A minibinder against a gamma-butyrobetaine hydroxylase-like domain

The target was a protein from Planctomycetia that contains a gamma-butyrobetaine hydroxylase-like N-terminal domain. The site spread across its strands and the neighbouring loops and helices, and an 89-residue minibinder met it with loops and two helices. All structures and effects on binding were computed rather than measured.

The target sequence was: MSQPTPTGIERLPERRLRIAWSDGQTREYSARELRGACPCASCREKQSAPPPSPLQLNVLSEAETLPLEIIGMAPVGSYAYRIHFSDGHNTGLFTFERLRELGESA

The starting binder was: DHFFFFNHNGPKGGMSFFDKADEFEDLYELLRGAIRGEMKMKVDIRDVERDMRELLRMMERMARRMGSRRALRIVRRKRRALRRLLRER

In the starting model, the binder's N-terminal loop lay along the target strand around G72. Its first helix crossed target T91 and L93, the following loop reached target E97, and its second helix met target Y79. Each variant was made from the best binder so far, the template, and compared with it.

D26Q, in the first helix, was predicted to be strongly affinity-enhancing. The aspartate had simply rested against target L93. Glutamine kept that contact, reached target P39 and C40, and hydrogen-bonded to the backbone of target T91 and L93. Being longer and able to donate hydrogen bonds, it probably suited this exposed backbone better. This variant became the template.

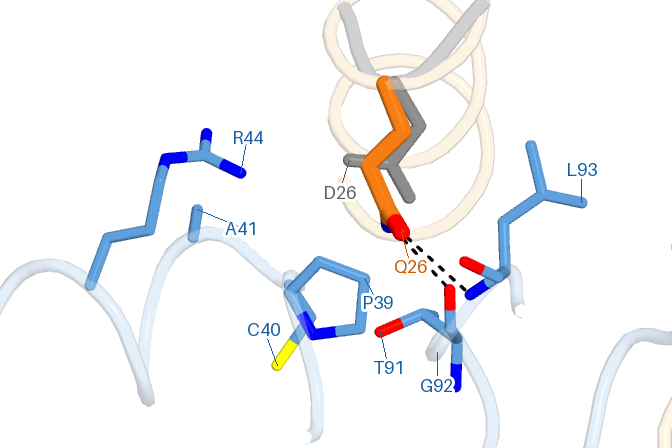
D26Q is shown near target P39, C40, T91 and L93, with the old side chain gray, the new one orange and target residues blue. Only one of the repeated predictions is pictured each time, with dashes for its possible hydrogen bonds; the text goes by what most predictions agree on, which may be fewer bonds.

Grafting E25D+M39I onto the template greatly loosened its modelled grip. Binder position 25, in the first helix, only grazed target R44 before and after. In the loop, isoleucine gave up most of methionine's contact with target E97, and binder K40, M41 and K42 also lost interactions. A disturbed loop was a plausible cause, but neither mutation was tested alone.

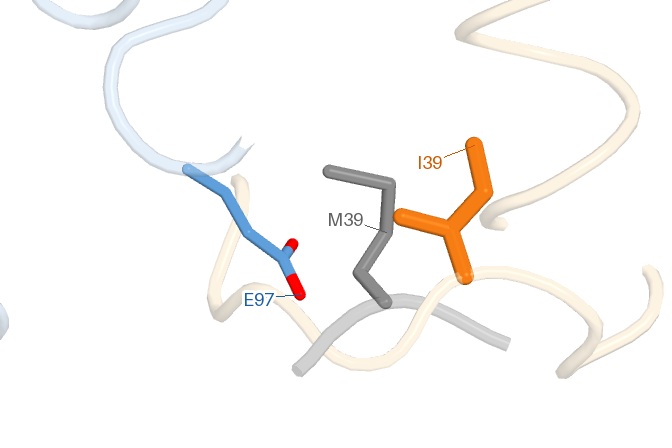
M39I is shown beside target E97.

K42R rendered the binder about as potent as before in the prediction. Either residue hydrogen-bonded to target Q3 through its own backbone, so exchanging one long, positive side chain for another apparently mattered little.

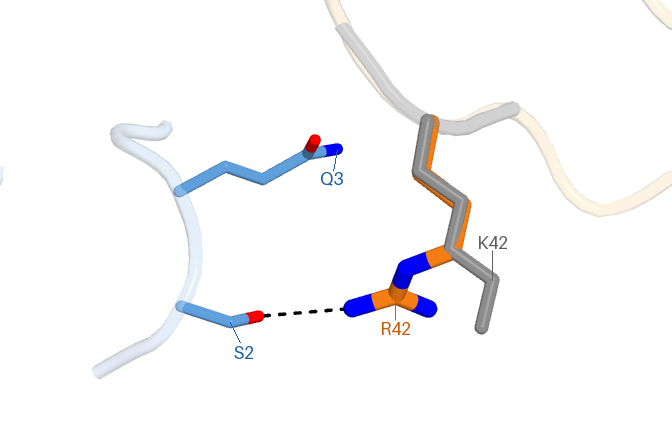
K42R is shown with target S2 and Q3.

Given K42P, the model expected diminished binding. Proline leaned against target Q3, but the backbone hydrogen bond to it disappeared, and binder K40 and M41 lost interactions with target E97. The rigid ring may have bent this loop unfavorably.

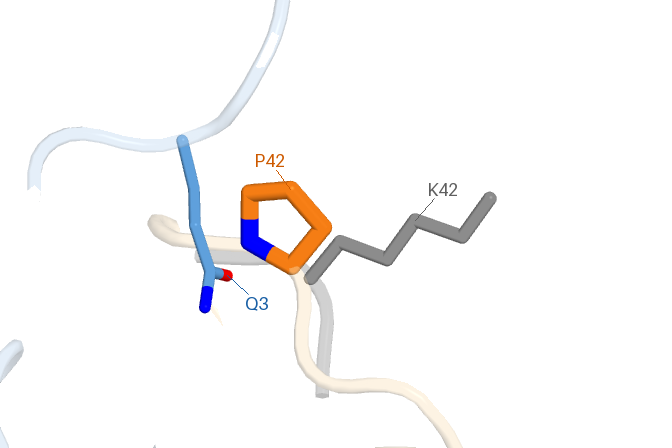
K42P is shown beside target Q3.

D47S, in the second helix, was computed to be roughly affinity-neutral. Aspartate had only skimmed target S78 and Y79, and serine only skimmed Y79, so there seemed to be little to lose.

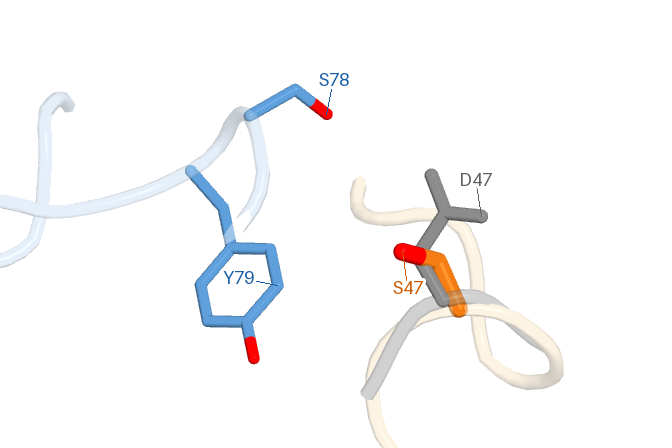
D47S is shown with target S78 and Y79.

Adding K42P+D47E to the template left its predicted grip essentially unchanged. Glutamate reached target G77, S78 and Y79 and hydrogen-bonded to S78, while proline this time retained the backbone bond to target Q3. Since proline alone had been unfavorable, the glutamate may have offset its cost.

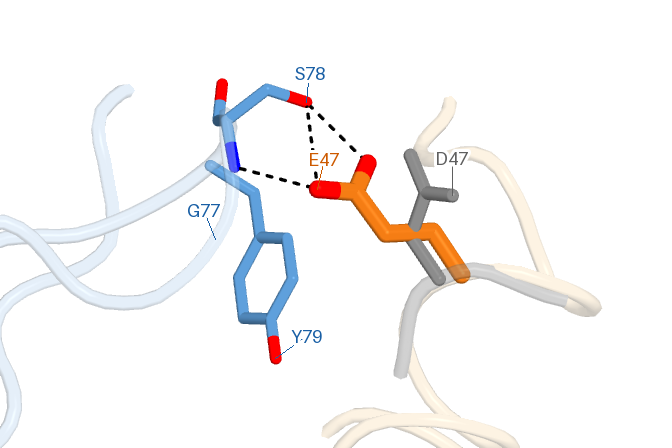
D47E, from K42P+D47E, is shown with target G77, S78 and Y79.

F6I+D22L made the binder far less potent in the model. In the N-terminal loop, isoleucine kept phenylalanine's contact with target G72 and gained a backbone bond to target M73, but lost target H84. In the first helix, D22 had touched target C40 and A41 and hydrogen-bonded to target A41 and T91, whereas leucine hardly reached T91. Binder Q26 also lost part of its hold. Either mutation, or both, could have been responsible.

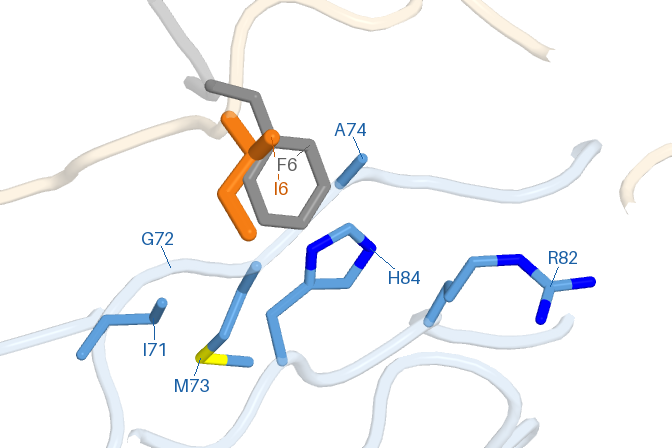
F6I is shown near target G72, M73 and H84.

With D47E alone, binding was expected to improve. Where aspartate had fallen short, glutamate lay against target G77, S78 and Y79 and hydrogen-bonded to both the side chain and backbone of S78. The charge was unchanged, so the gain probably came from the extra reach. D47E joined D26Q in the template.

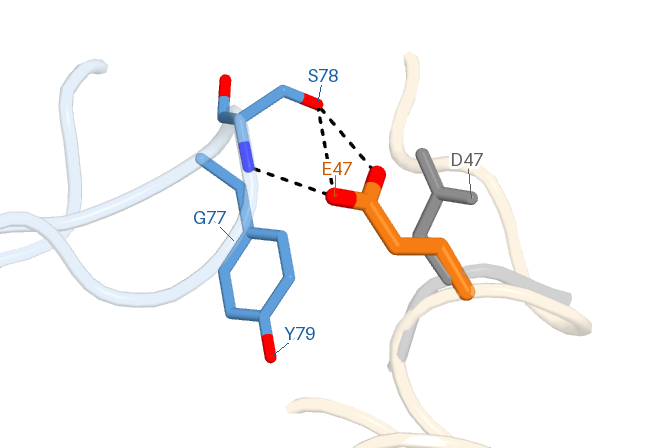
D47E is shown with target G77, S78 and Y79.

The prediction for V48S, next along the second helix, was strongly affinity-reducing. Valine had nestled against target Y79, and serine scarcely met it. A small, polar side chain was presumably a poor cover for that aromatic ring.

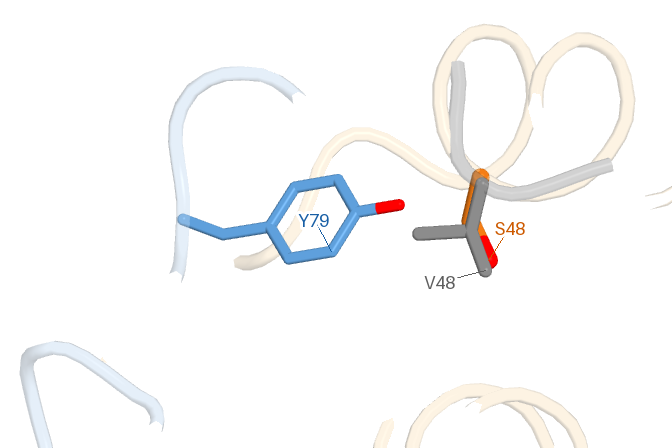
V48S is shown beside target Y79.

Placing E23M in the template's first helix left its computed grip about the same. A salt bridge to target R82 gave way to packing against target R82, T91 and L93, apparently an even trade, and the template stayed as it was.

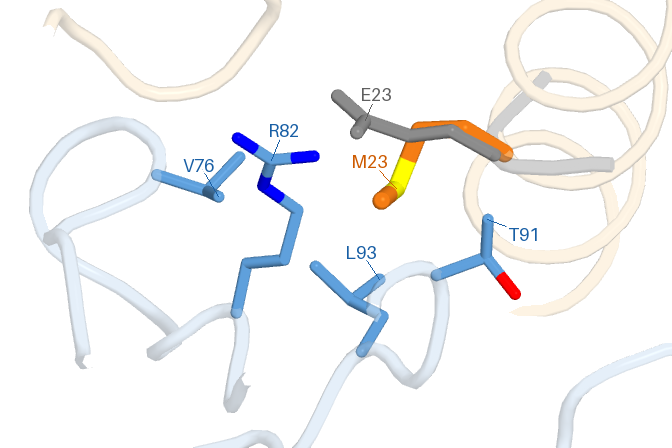
E23M is shown near target R82, T91 and L93.

K12F+E23M rendered the binder more potent in the prediction. In the N-terminal loop, lysine had made no lasting contact, whereas phenylalanine settled against target V76. Methionine again replaced the salt bridge, touching target R82 and L93. The binder also shifted, bringing its F6 to target R82 and its P11 to target V76 and R82. Because E23M alone had been neutral, the new nonpolar contact from F12 likely made the difference, though it may have needed the methionine. Both mutations entered the template.

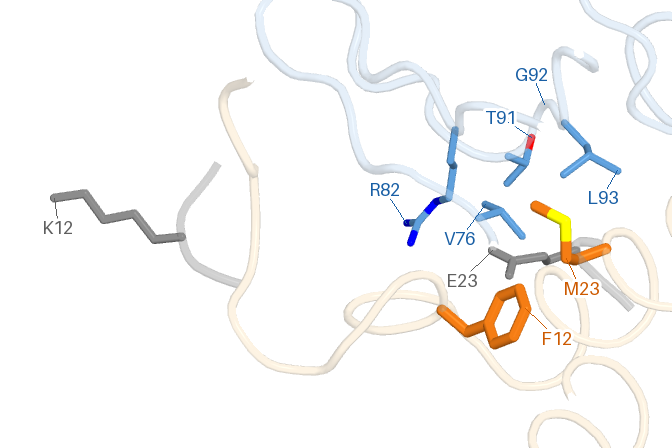
K12F+E23M is shown near target V76, R82 and L93.

Given D19S, the model expected largely unaltered binding. Aspartate in the first helix had rested on target T91, and serine nearly let go, which suggested that this contact contributed little.

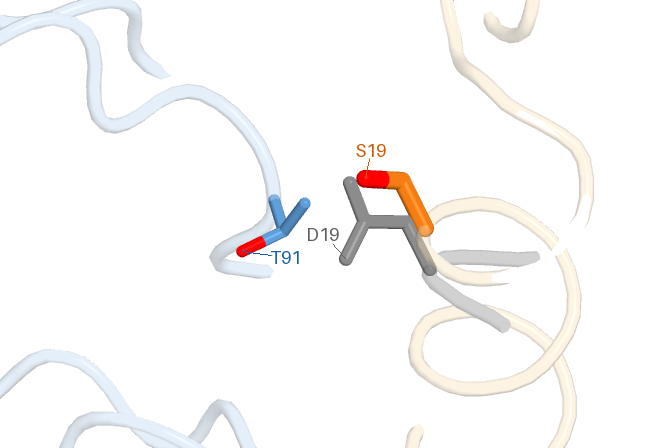
D19S is shown beside target T91.

M41L, in the loop after the first helix, was predicted to be about affinity-neutral. Leucine lost methionine's contacts with target Q3 and R100 but kept target P4, F96 and E97, including the backbone bond to E97. Another nonpolar residue of similar size seemed sufficient.

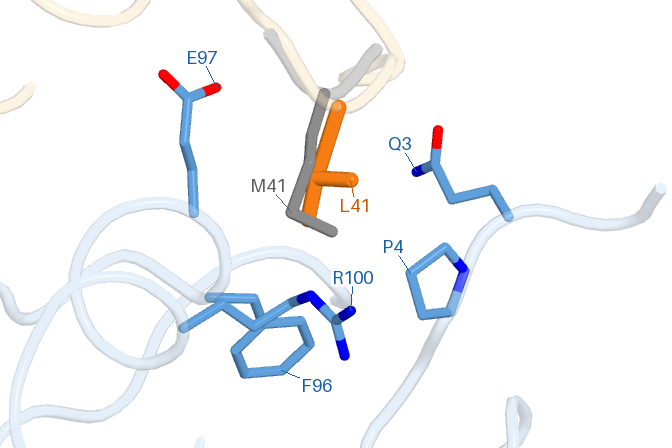
M41L is shown among target Q3, P4, F96, E97 and R100.

Grafting Q26L onto the template loosened its modelled grip. Leucine still touched target P39, C40 and L93, but could not make glutamine's hydrogen bonds to the target backbone. Binder D22 also lost hold of target C40 and A41. Together with the original aspartate, this implied that the position needed hydrogen bonding as well as size.

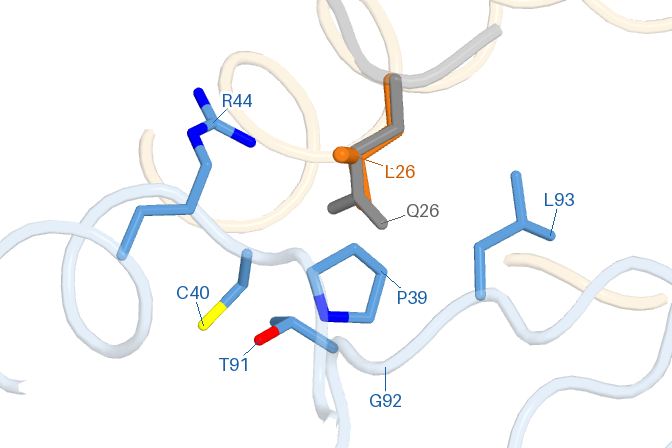
Q26L is shown near target P39, C40, T91 and L93.

F3Y left the binder neither clearly more nor less potent in the model. Phenylalanine near the N-terminus had lain against target I9 and Y81, while tyrosine found no stable partner. The lost contacts did not explain the unchanged outcome.

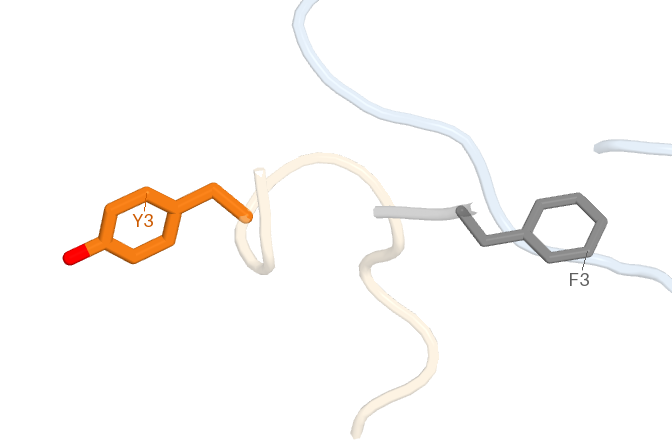
F3Y is shown with the old binder laid onto the new pose and no target residue close enough to draw.

With M23Y, expected binding was about the same. Tyrosine kept methionine's contacts with target R82 and L93, added target T91 and G92, and hydrogen-bonded to the G92 backbone. Binder F4 lost its backbone bond to target M73, which may have cancelled any gain.

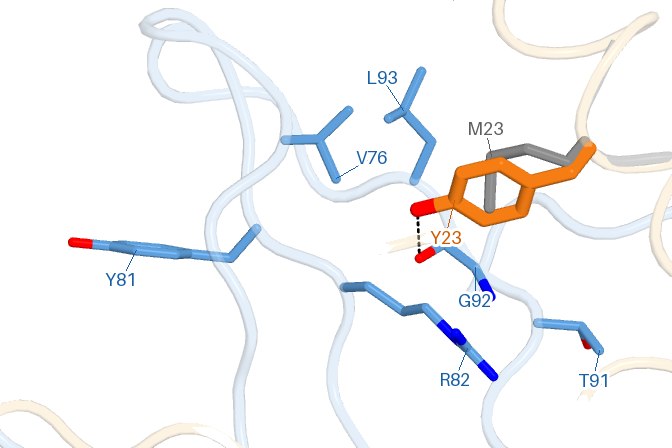
M23Y is shown near target R82, T91, G92 and L93.

F4K, in the N-terminal loop, was computed to be roughly affinity-neutral. Phenylalanine had touched target R11, I71 and G72 and paired its backbone with target M73. Lysine merely brushed M73, so the contacts did not account for this tolerance.

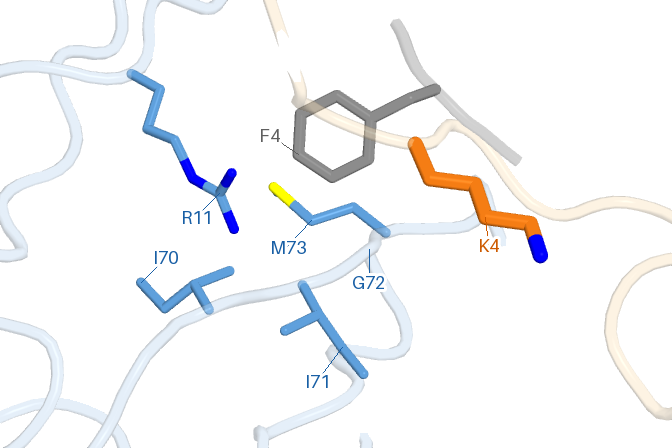
F4K is shown near target R11, I71, G72 and M73.

The best design overall carried K12F+E23M+D26Q+D47E. It was predicted to bind far better than the start, and its interface was modelled with confidence.

Its sequence was: DHFFFFNHNGPFGGMSFFDKADMFEQLYELLRGAIRGEMKMKVDIREVERDMRELLRMMERMARRMGSRRALRIVRRKRRALRRLLRER

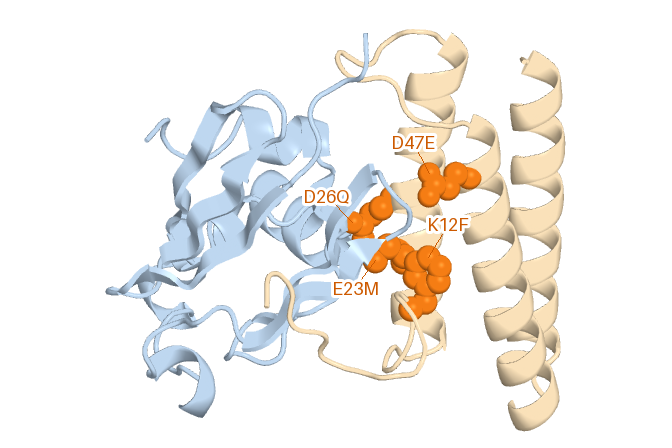
The final complex is shown with the target pale blue, the binder pale orange and the side chains of K12F+E23M+D26Q+D47E as orange spheres.

The predictions favored polar side chains long enough to hydrogen-bond to the target's loops: glutamine at binder position 26 for the backbone of target T91 and L93, and glutamate at binder position 47 for target S78. They also favored nonpolar cover, with binder V48 on target Y79 and binder F12, tested only alongside M23, on target V76. Binder position 23 accepted glutamate, methionine or tyrosine, and positions 3, 4, 19 and 41 tolerated the replacements tried.

The binder changes to avoid, by these predictions, were aspartate or leucine at 26, serine at 48, proline at 42 on its own, and the pairs E25D+M39I and F6I+D22L.